The target is a histidine-containing protein, listed as a transferase. The binder is an 89-residue helical minibinder.

Target sequence: MKIFRKCDNMIMINLDCLETASKLVSMCEKYKDQMDMDVIYGRYVIDACSILAVTSLVGNIVKIQANCNDNSSLQSLKNDIISIGGWVPIQFKKE

Starting binder: SDDDEFIELALEIIISHLQAIARRKKMKVSKKVLYKIAKKLARRLIEYLLLKIKITSKDELLEYFAEILEDDPKALEVILDIFLDKEDS

This is the structural model for those sequences.
């Protein structure tokens, strides 16, 4: 698992409504065969492709994290998530 | 309304799954807590299904509910853990 090597690819998104959650799951499902994607809520980590878990978090700001060595796929996922709307910019740490 | 009827049907299905999880993990969880969790989940899943698909029958709704709950039992366990954590706080 190489998720920690891609910390700059974490995106915070405000799951402000069910439509946002539904779109997020749909976008993550597109990449399900290419990478593992997690939604992080406090200390909890859930599968970003789980409609049951993601919809249960509507009303909260969550982090999206992907574990993939392919930067092209990660950038494509990031662009898709940004297109959903409702995302919250985070300060990316520079090392 | 039609949404309220679907919510009640979904509650019965979700509570059954949560009770099975609690039994298997030997958790002591009150029915009141399970009902609160089931109510929140049912409302969100019904809204999701109505948003994503035009559902026109109660049987179709129950089929999708059963499918979602059966396909992802691990998610339901994590959700239960999250809600129980909030109840302790």
């Amino acid at each position: 698992m190489k998720i920690f090597r891609k910390c700059d690819n974490m995106i915070m998104i405000n799951l402000d409504c069910l439509e946002t959650a539904s779109k997020l799951v749909s976008m993550c499902e597109k990449y399900k065969d290419q990478m593992d994607m997690d939604v992080i809520y406090g200390r909890y980590v859930i599968d970003a492709c789980s409609i049951l878990a993601v919809t249960s978090l509507v009303g909260n700001i969550v982090k999206i994290q992907a574990n993939c060595n392919d930067n092209s796929s990660l950038q494509s996922l990031k662009n898709d998530i940004i297109s959903i709307g409702g995302w919250v910019p985070i300060q990316f740490k520079k090392e | 309304s039609d949404d309220d009827e679907f919510i009640e049907l979904a509650l019965e299905i979700i509570i059954s799954h949560l009770q099975a999880i609690a039994r298997r993990k030997k958790m002591k969880v009150s029915k009141k807590v399970l009902y609160k969790i089931a109510k929140k989940l049912a409302r969100r899943l019904i809204e999701y299904l109505l948003l994503k698909i035009k559902i026109t029958s109660k049987d179709e709704l129950l089929e999708y509910f059963a499918e979602i709950l059966e396909d992802d039992p691990k998610a339901l366990e994590v959700i239960l853990d999250i809600f129980l954590d909030k109840e302790d706080s």

The site on the target includes two helical stretches, L18 to S26 and I51 to L57, along with strand residues Y44 and I46 and loop residues R43, S50 and V58. All structures and binding effects described here are computed, and none is measured. Each mutant is compared with the parent sequence, meaning the best design at that point, and every mutation is in the binder.

## Positions 47, 79 and 85

What happens when E47L, I79A and D85A are made together? The mutant ranks worse.

In the parent, binder E47 rests against target L18, and I79 against target L52, A53 and S56. Binder D85 forms a salt bridge with target R43 and a hydrogen bond with target Y44, neither of which an alanine side chain can make. The mutant cannot be placed reliably on the target, and no single mutation can be blamed.

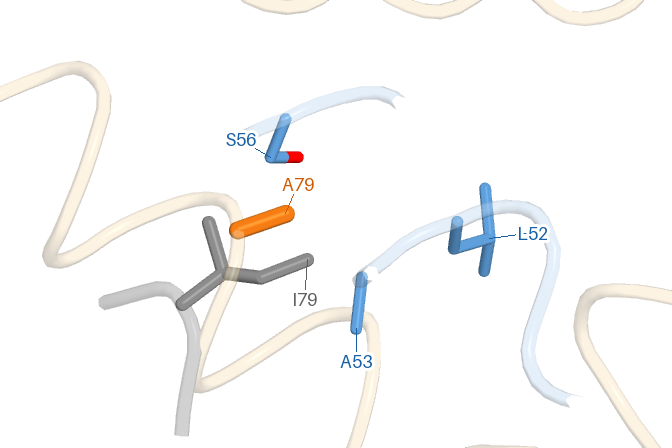
I79A beside target L52, A53 and S56, with the old side chain gray, the new one orange and target residues blue. Dashes in these pictures mark polar contacts in a single prediction; the text counts only contacts that most of the models share.

## Positions 48 and 82

How does Y48N fare with I82F? The pair brings a large predicted loss.

Binder Y48, on helix 2, lies against target L18, S22 and I51, while I82, on helix 4, meets target Y41 and Y44. Asparagine offers much less nonpolar surface than tyrosine, and phenylalanine needs more room than isoleucine. Either could matter, but the mutant's binding geometry is too uncertain to tell.

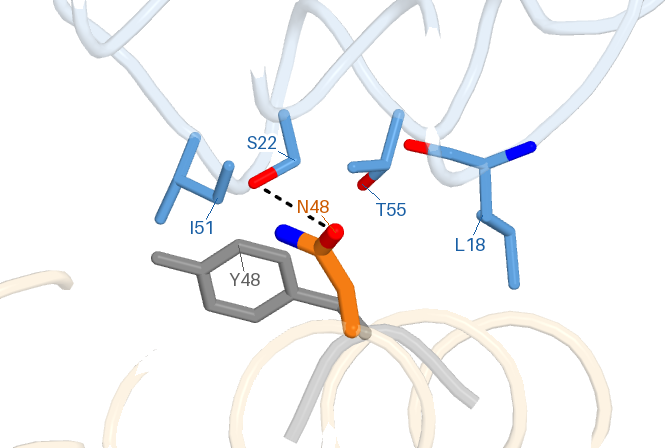
Y48N with target L18, S22, I51 and T55.

## Position 48

What does Y48E do on its own? It is predicted to impair binding.

A negative charge replaces the ring that covered target L18, S22 and I51, and no dependable complex emerges. This patch probably prefers a broad, largely nonpolar partner.

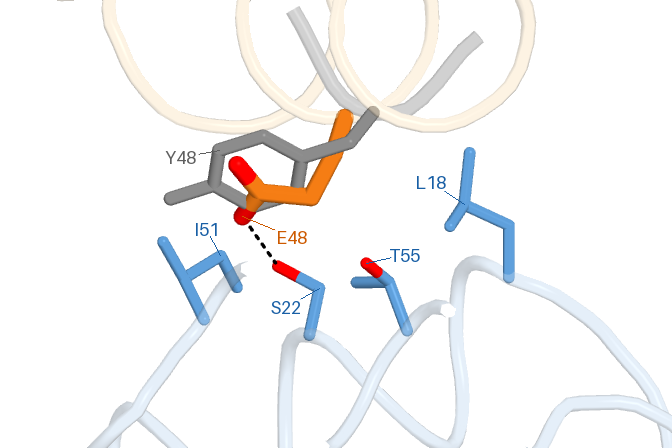
Y48E among target L18, S22, I51 and T55.

## Positions 45 and 76

What comes of combining L45F and L76I? This mutant ranks worse than the parent.

Both binder leucines touch target L52, one from helix 2 and one from helix 4. The replacements are still hydrophobic, yet the mutant's position on the target becomes uncertain. Shape may therefore matter here, since phenylalanine is bulkier and isoleucine branches closer to the backbone.

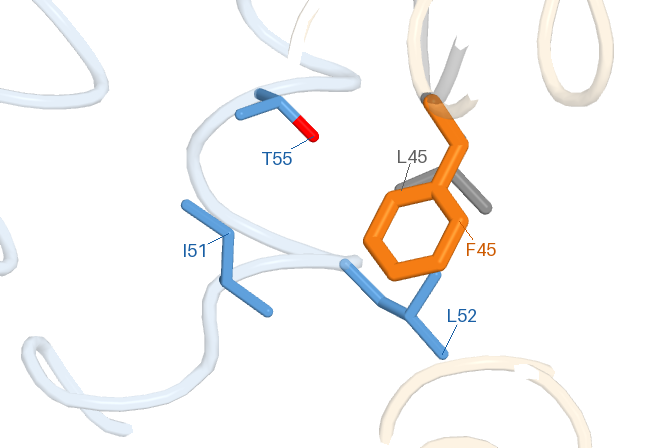
L45F near target I51, L52 and T55.

## Positions 69 and 76

How do L69E and L76T affect the design? They are predicted to be very damaging.

Binder L69, on helix 3, joins L76 in enclosing target L52. The mutations put a charge and a hydroxyl group where that leucine had hydrocarbon neighbours, which plausibly spoils a hydrophobic cluster. The model gives no trustworthy placement.

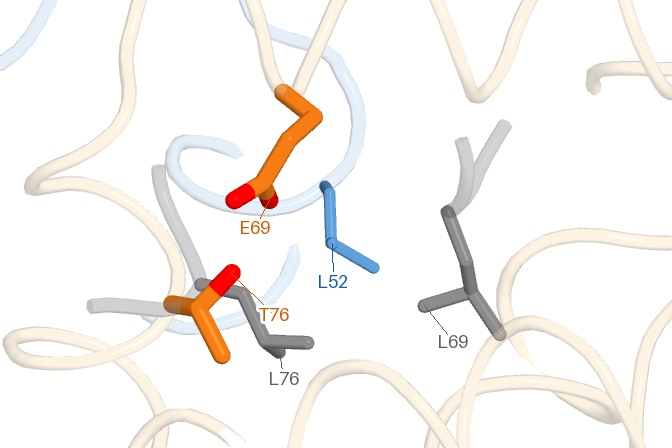
L76T and L69E around target L52.

## Position 51

What is the effect of L51Y? It is predicted to be tolerated, ranking about level with the parent, which is retained.

Binder L51 only grazes target L18, E19 and S22, and the tyrosine just brushes E19. Elsewhere, binder A75 picks up target A53. Position 51 appears to lie at the rim, where a larger side chain has room but adds little.

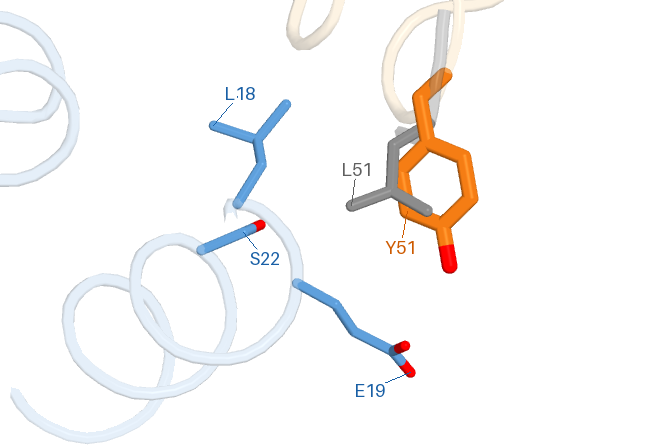
L51Y next to target L18, E19 and S22.

## Position 69

How does L69S compare with the parent? It gives a predicted loss.

Serine is too short and polar to cover target L52 as binder L69 does, and the mutant has no well-defined placement. As the only mutation, it suggests that L69 matters in its own right.

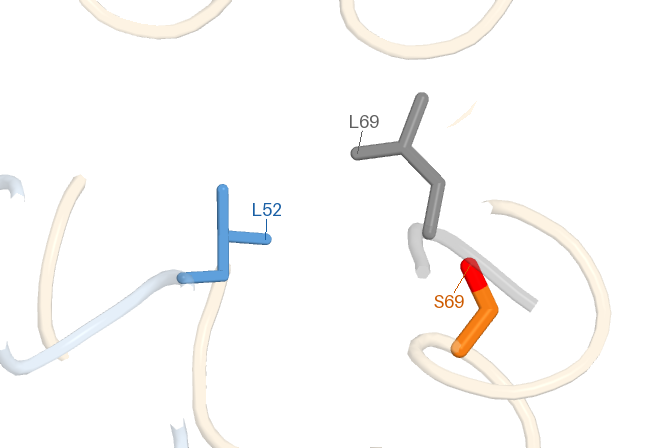
L69S beside target L52.

## Positions 47, 51 and 68

What follows from E47D, L51V and I68A? The mutant ranks far worse.

All three side chains shrink. In the parent, binder E47 reaches target L18, L51 skims the same helix, and I68 leans on target I51. The combined loss of reach may explain the result, though the modelled complex is too doubtful to show which contacts go.

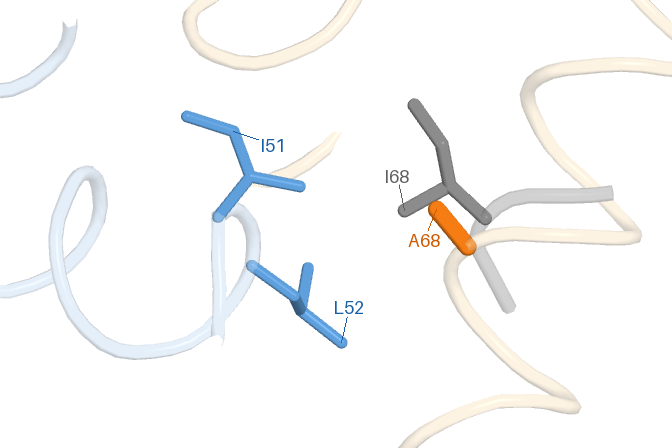
I68A with target I51 and L52.

## Position 52

What does K52M do? It is predicted to improve binding, and the mutant becomes the parent sequence.

Binder K52 makes a hydrogen bond with target S26. Methionine gives that up and lies along target E19 and S22, while binder R44 loses its hydrogen bond to the backbone of target T55. A flexible, uncharged chain may suit this helix face because it covers surface without the cost of shedding water from a charge.

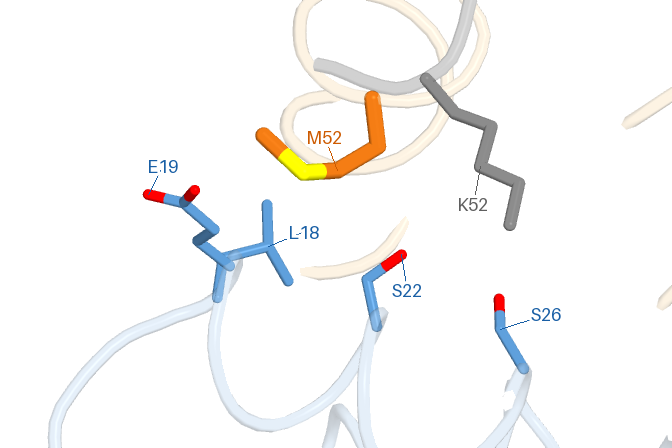
K52M facing target L18, E19, S22 and S26.

## Positions 45, 47 and 85

How do L45F, E47M and D85T fare together? The result is a large predicted loss.

Binder F45 meets target L52 more fully than the leucine did, but binder L69 loses that contact, perhaps through crowding. M47, like the glutamate, hardly reaches target L18. T85 keeps the hydrogen bond to target Y44 but cannot form the salt bridge with target R43. The missing charge is a plausible cause, though it is not isolated.

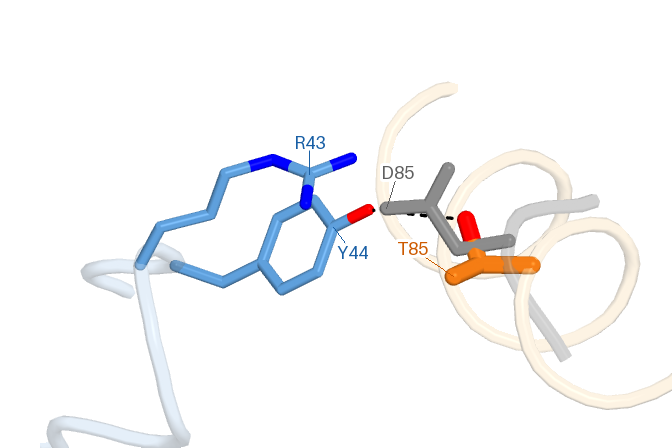
D85T opposite target R43 and Y44.

## Positions 35, 44 and 66

What happens with Y35R, R44N and A66I? Together they are predicted to be advantageous, and all three are carried forward.

In this parent, binder R44 rests on target V58. The shorter asparagine instead forms a hydrogen bond with the backbone of target T55. Binder A75 also gains target A53, while I82 loses target L57. Positions 35 and 66 make no lasting contact with the target before or after, but could act through the binder's fold, so N44 cannot take sole credit.

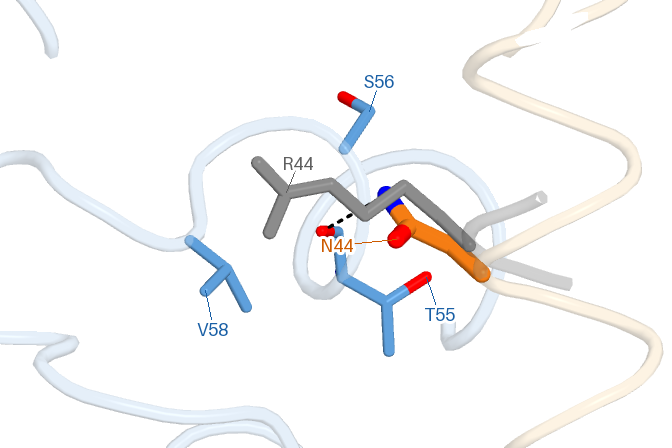
R44N near target T55, S56 and V58.

## Position 75

How does A75G rank? It comes out about the same, and the parent stays.

Binder A75, on helix 4, sits against target L52 and A53, whereas glycine only skims target S50 and A53. Binder I68 and D72 gain contact with target L52, which may make up for the missing methyl group.

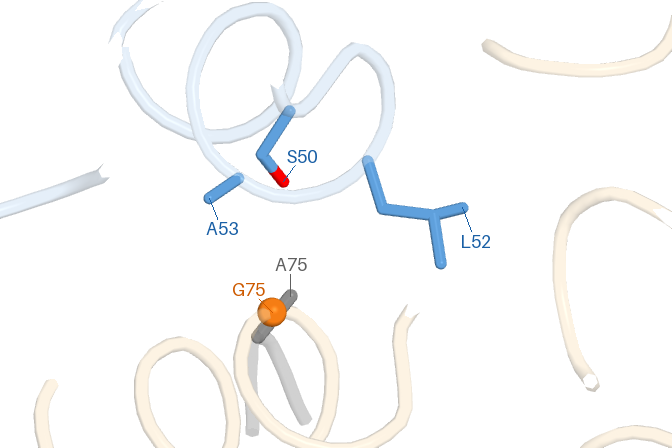
A75G alongside target S50, L52 and A53.

## Positions 45, 72 and 82

What do L45I, D72W and I82M do as a set? They are predicted to impair binding severely.

Binder I45 settles against target L52. In the loop before helix 4, W72 trades the aspartate's hydrogen bond to target S50 for contact with target D47, C49 and S50. M82 keeps target Y44 and exchanges target Y41 for L57. The new contacts do not account for the loss, though tryptophan may be too bulky for this spot.

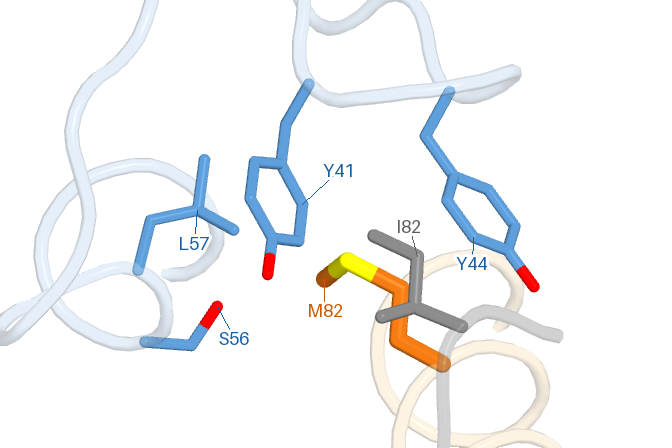
I82M among target Y41, Y44, S56 and L57.

## Positions 69 and 72

How does L69A fare with D72Q? The mutant ranks far worse.

Binder Q72 keeps the hydrogen bond to target S50 and adds one to the backbone of target L52. However, A69 scarcely reaches that leucine, and binder A75 loses target L52 and A53. Given the L69S result, thinner hydrophobic cover is a likely contributor, although D72Q may share the blame.

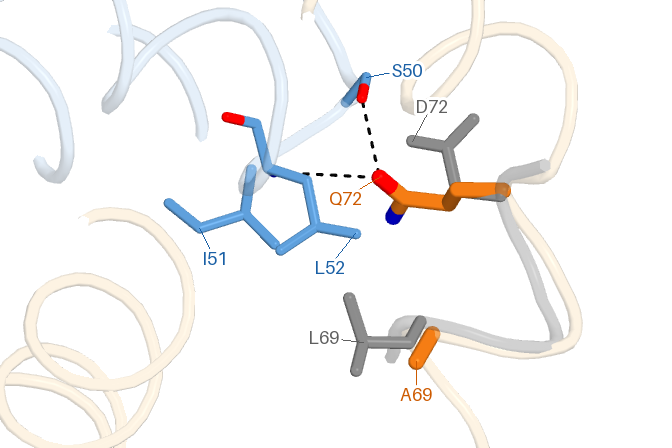
D72Q and L69A around target S50, I51 and L52.

## Position 48 with aspartate

What does Y48D do to the current parent? It is predicted to be highly damaging.

Aspartate is short and charged, and seems a poor substitute for the ring lying over target L18, S22 and I51. As with glutamate, the mutant finds no convincing position on the target.

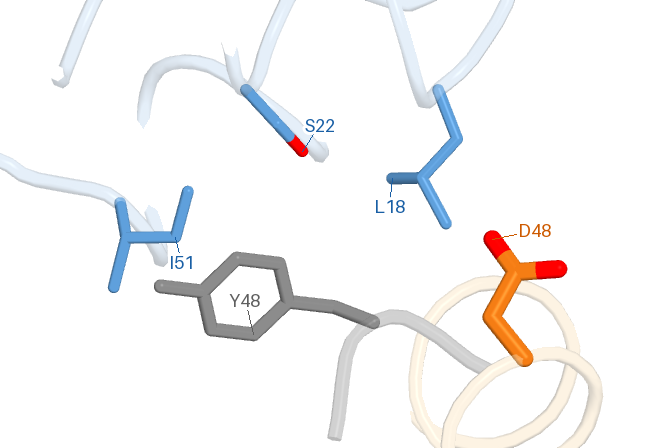
Y48D with target L18, S22 and I51, the mutant laid onto the earlier design's pose.

## Positions 75 and 79

What happens when A75G is paired with I79A? There is a predicted gain, and this mutant becomes the parent sequence.

Binder G75 and A79 retain only light contact around target L52 and A53. On helix 2, binder N44 gains target L18 and T55, and L45 gains target L52, while M52 loses target E19 and I82 loses target Y41. Smaller side chains may let the binder seat differently.

A75G alone is neutral, so the gain appears to need I79A, possibly in concert with the glycine. The earlier loss involving I79A came in a different parent, alongside E47L and D85A.

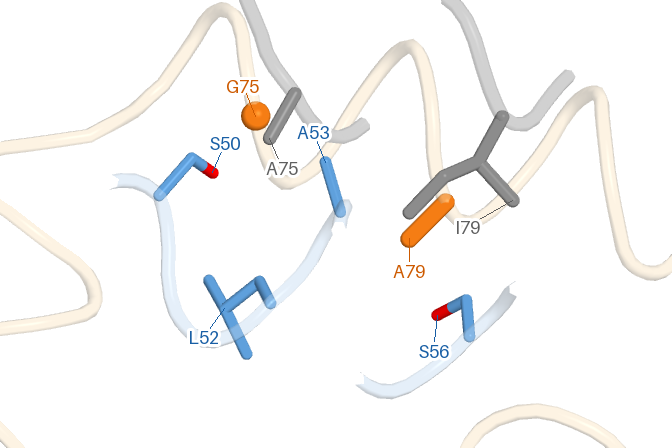
I79A and A75G facing target S50, L52, A53 and S56.

## Positions 40, 48 and 68

How do K40R, Y48D and I68T perform together? They bring a large predicted loss.

Binder position 40 has no persistent target contact with either residue. D48 touches target S22 and I51 and forms a hydrogen bond with S22, but loses the tyrosine's contact with target V25. T68 keeps target L52 and gives up target I51. Reduced nonpolar cover is a likely cause, consistent with Y48D on its own.

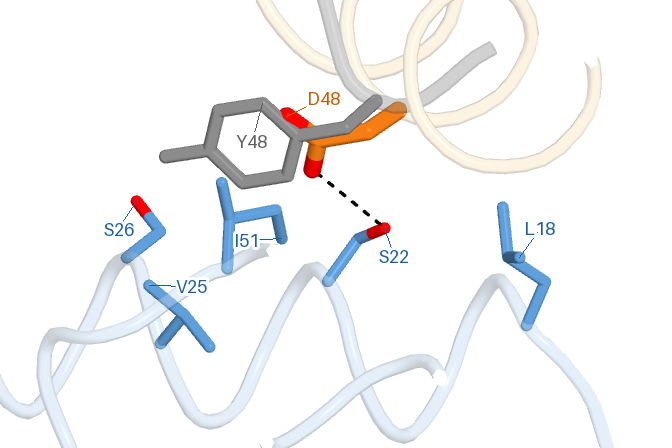
Y48D beside target L18, S22, V25, S26 and I51.

## The resulting design

The best design carries Y35R, R44N, K52M, A66I, A75G and I79A. It ranks far better than the start, and its interface is predicted with confidence.

Final binder: SDDDEFIELALEIIISHLQAIARRKKMKVSKKVLRKIAKKLARNLIEYLLLMIKITSKDELLEYFIEILEDDPKGLEVALDIFLDKEDS

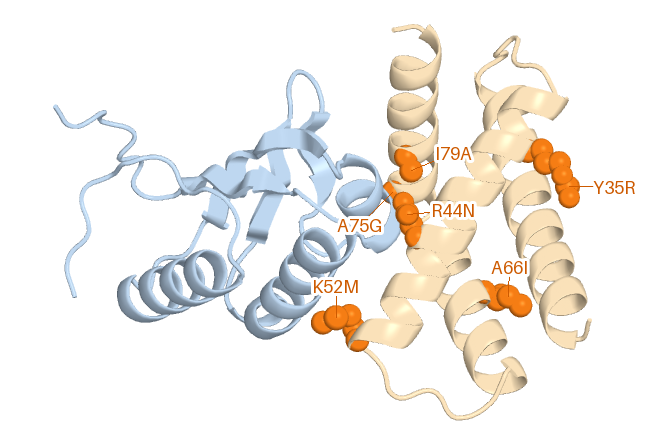
The final complex, with the target pale blue, the binder pale orange and side chains that differ from the start as orange spheres.

## What this target wants

The predictions favor hydrophobic cover for target I51 and L52, supplied by binder L45, Y48, I68, L69 and L76. The evidence is clearest for the aromatic ring at 48 and the leucine at 69, where single polar or charged replacements rank worse.

They also favor methionine over lysine at binder position 52, against target S22, and the small pair G75 and A79 opposite target L52 and A53. Asparagine at 44 is favored as part of a group, and position 51 tolerates tyrosine.

Binder D72 bonds to target S50, D85 pairs with target R43 and Y44, and I82 lies against target Y44, S56 and L57. Every mutant altering these ranks worse, though always with other mutations present, so keeping them is the cautious choice.

The predictions argue against shrinking or charging positions 48 and 69, and against assuming that an extra hydrogen bond repays lost hydrophobic cover.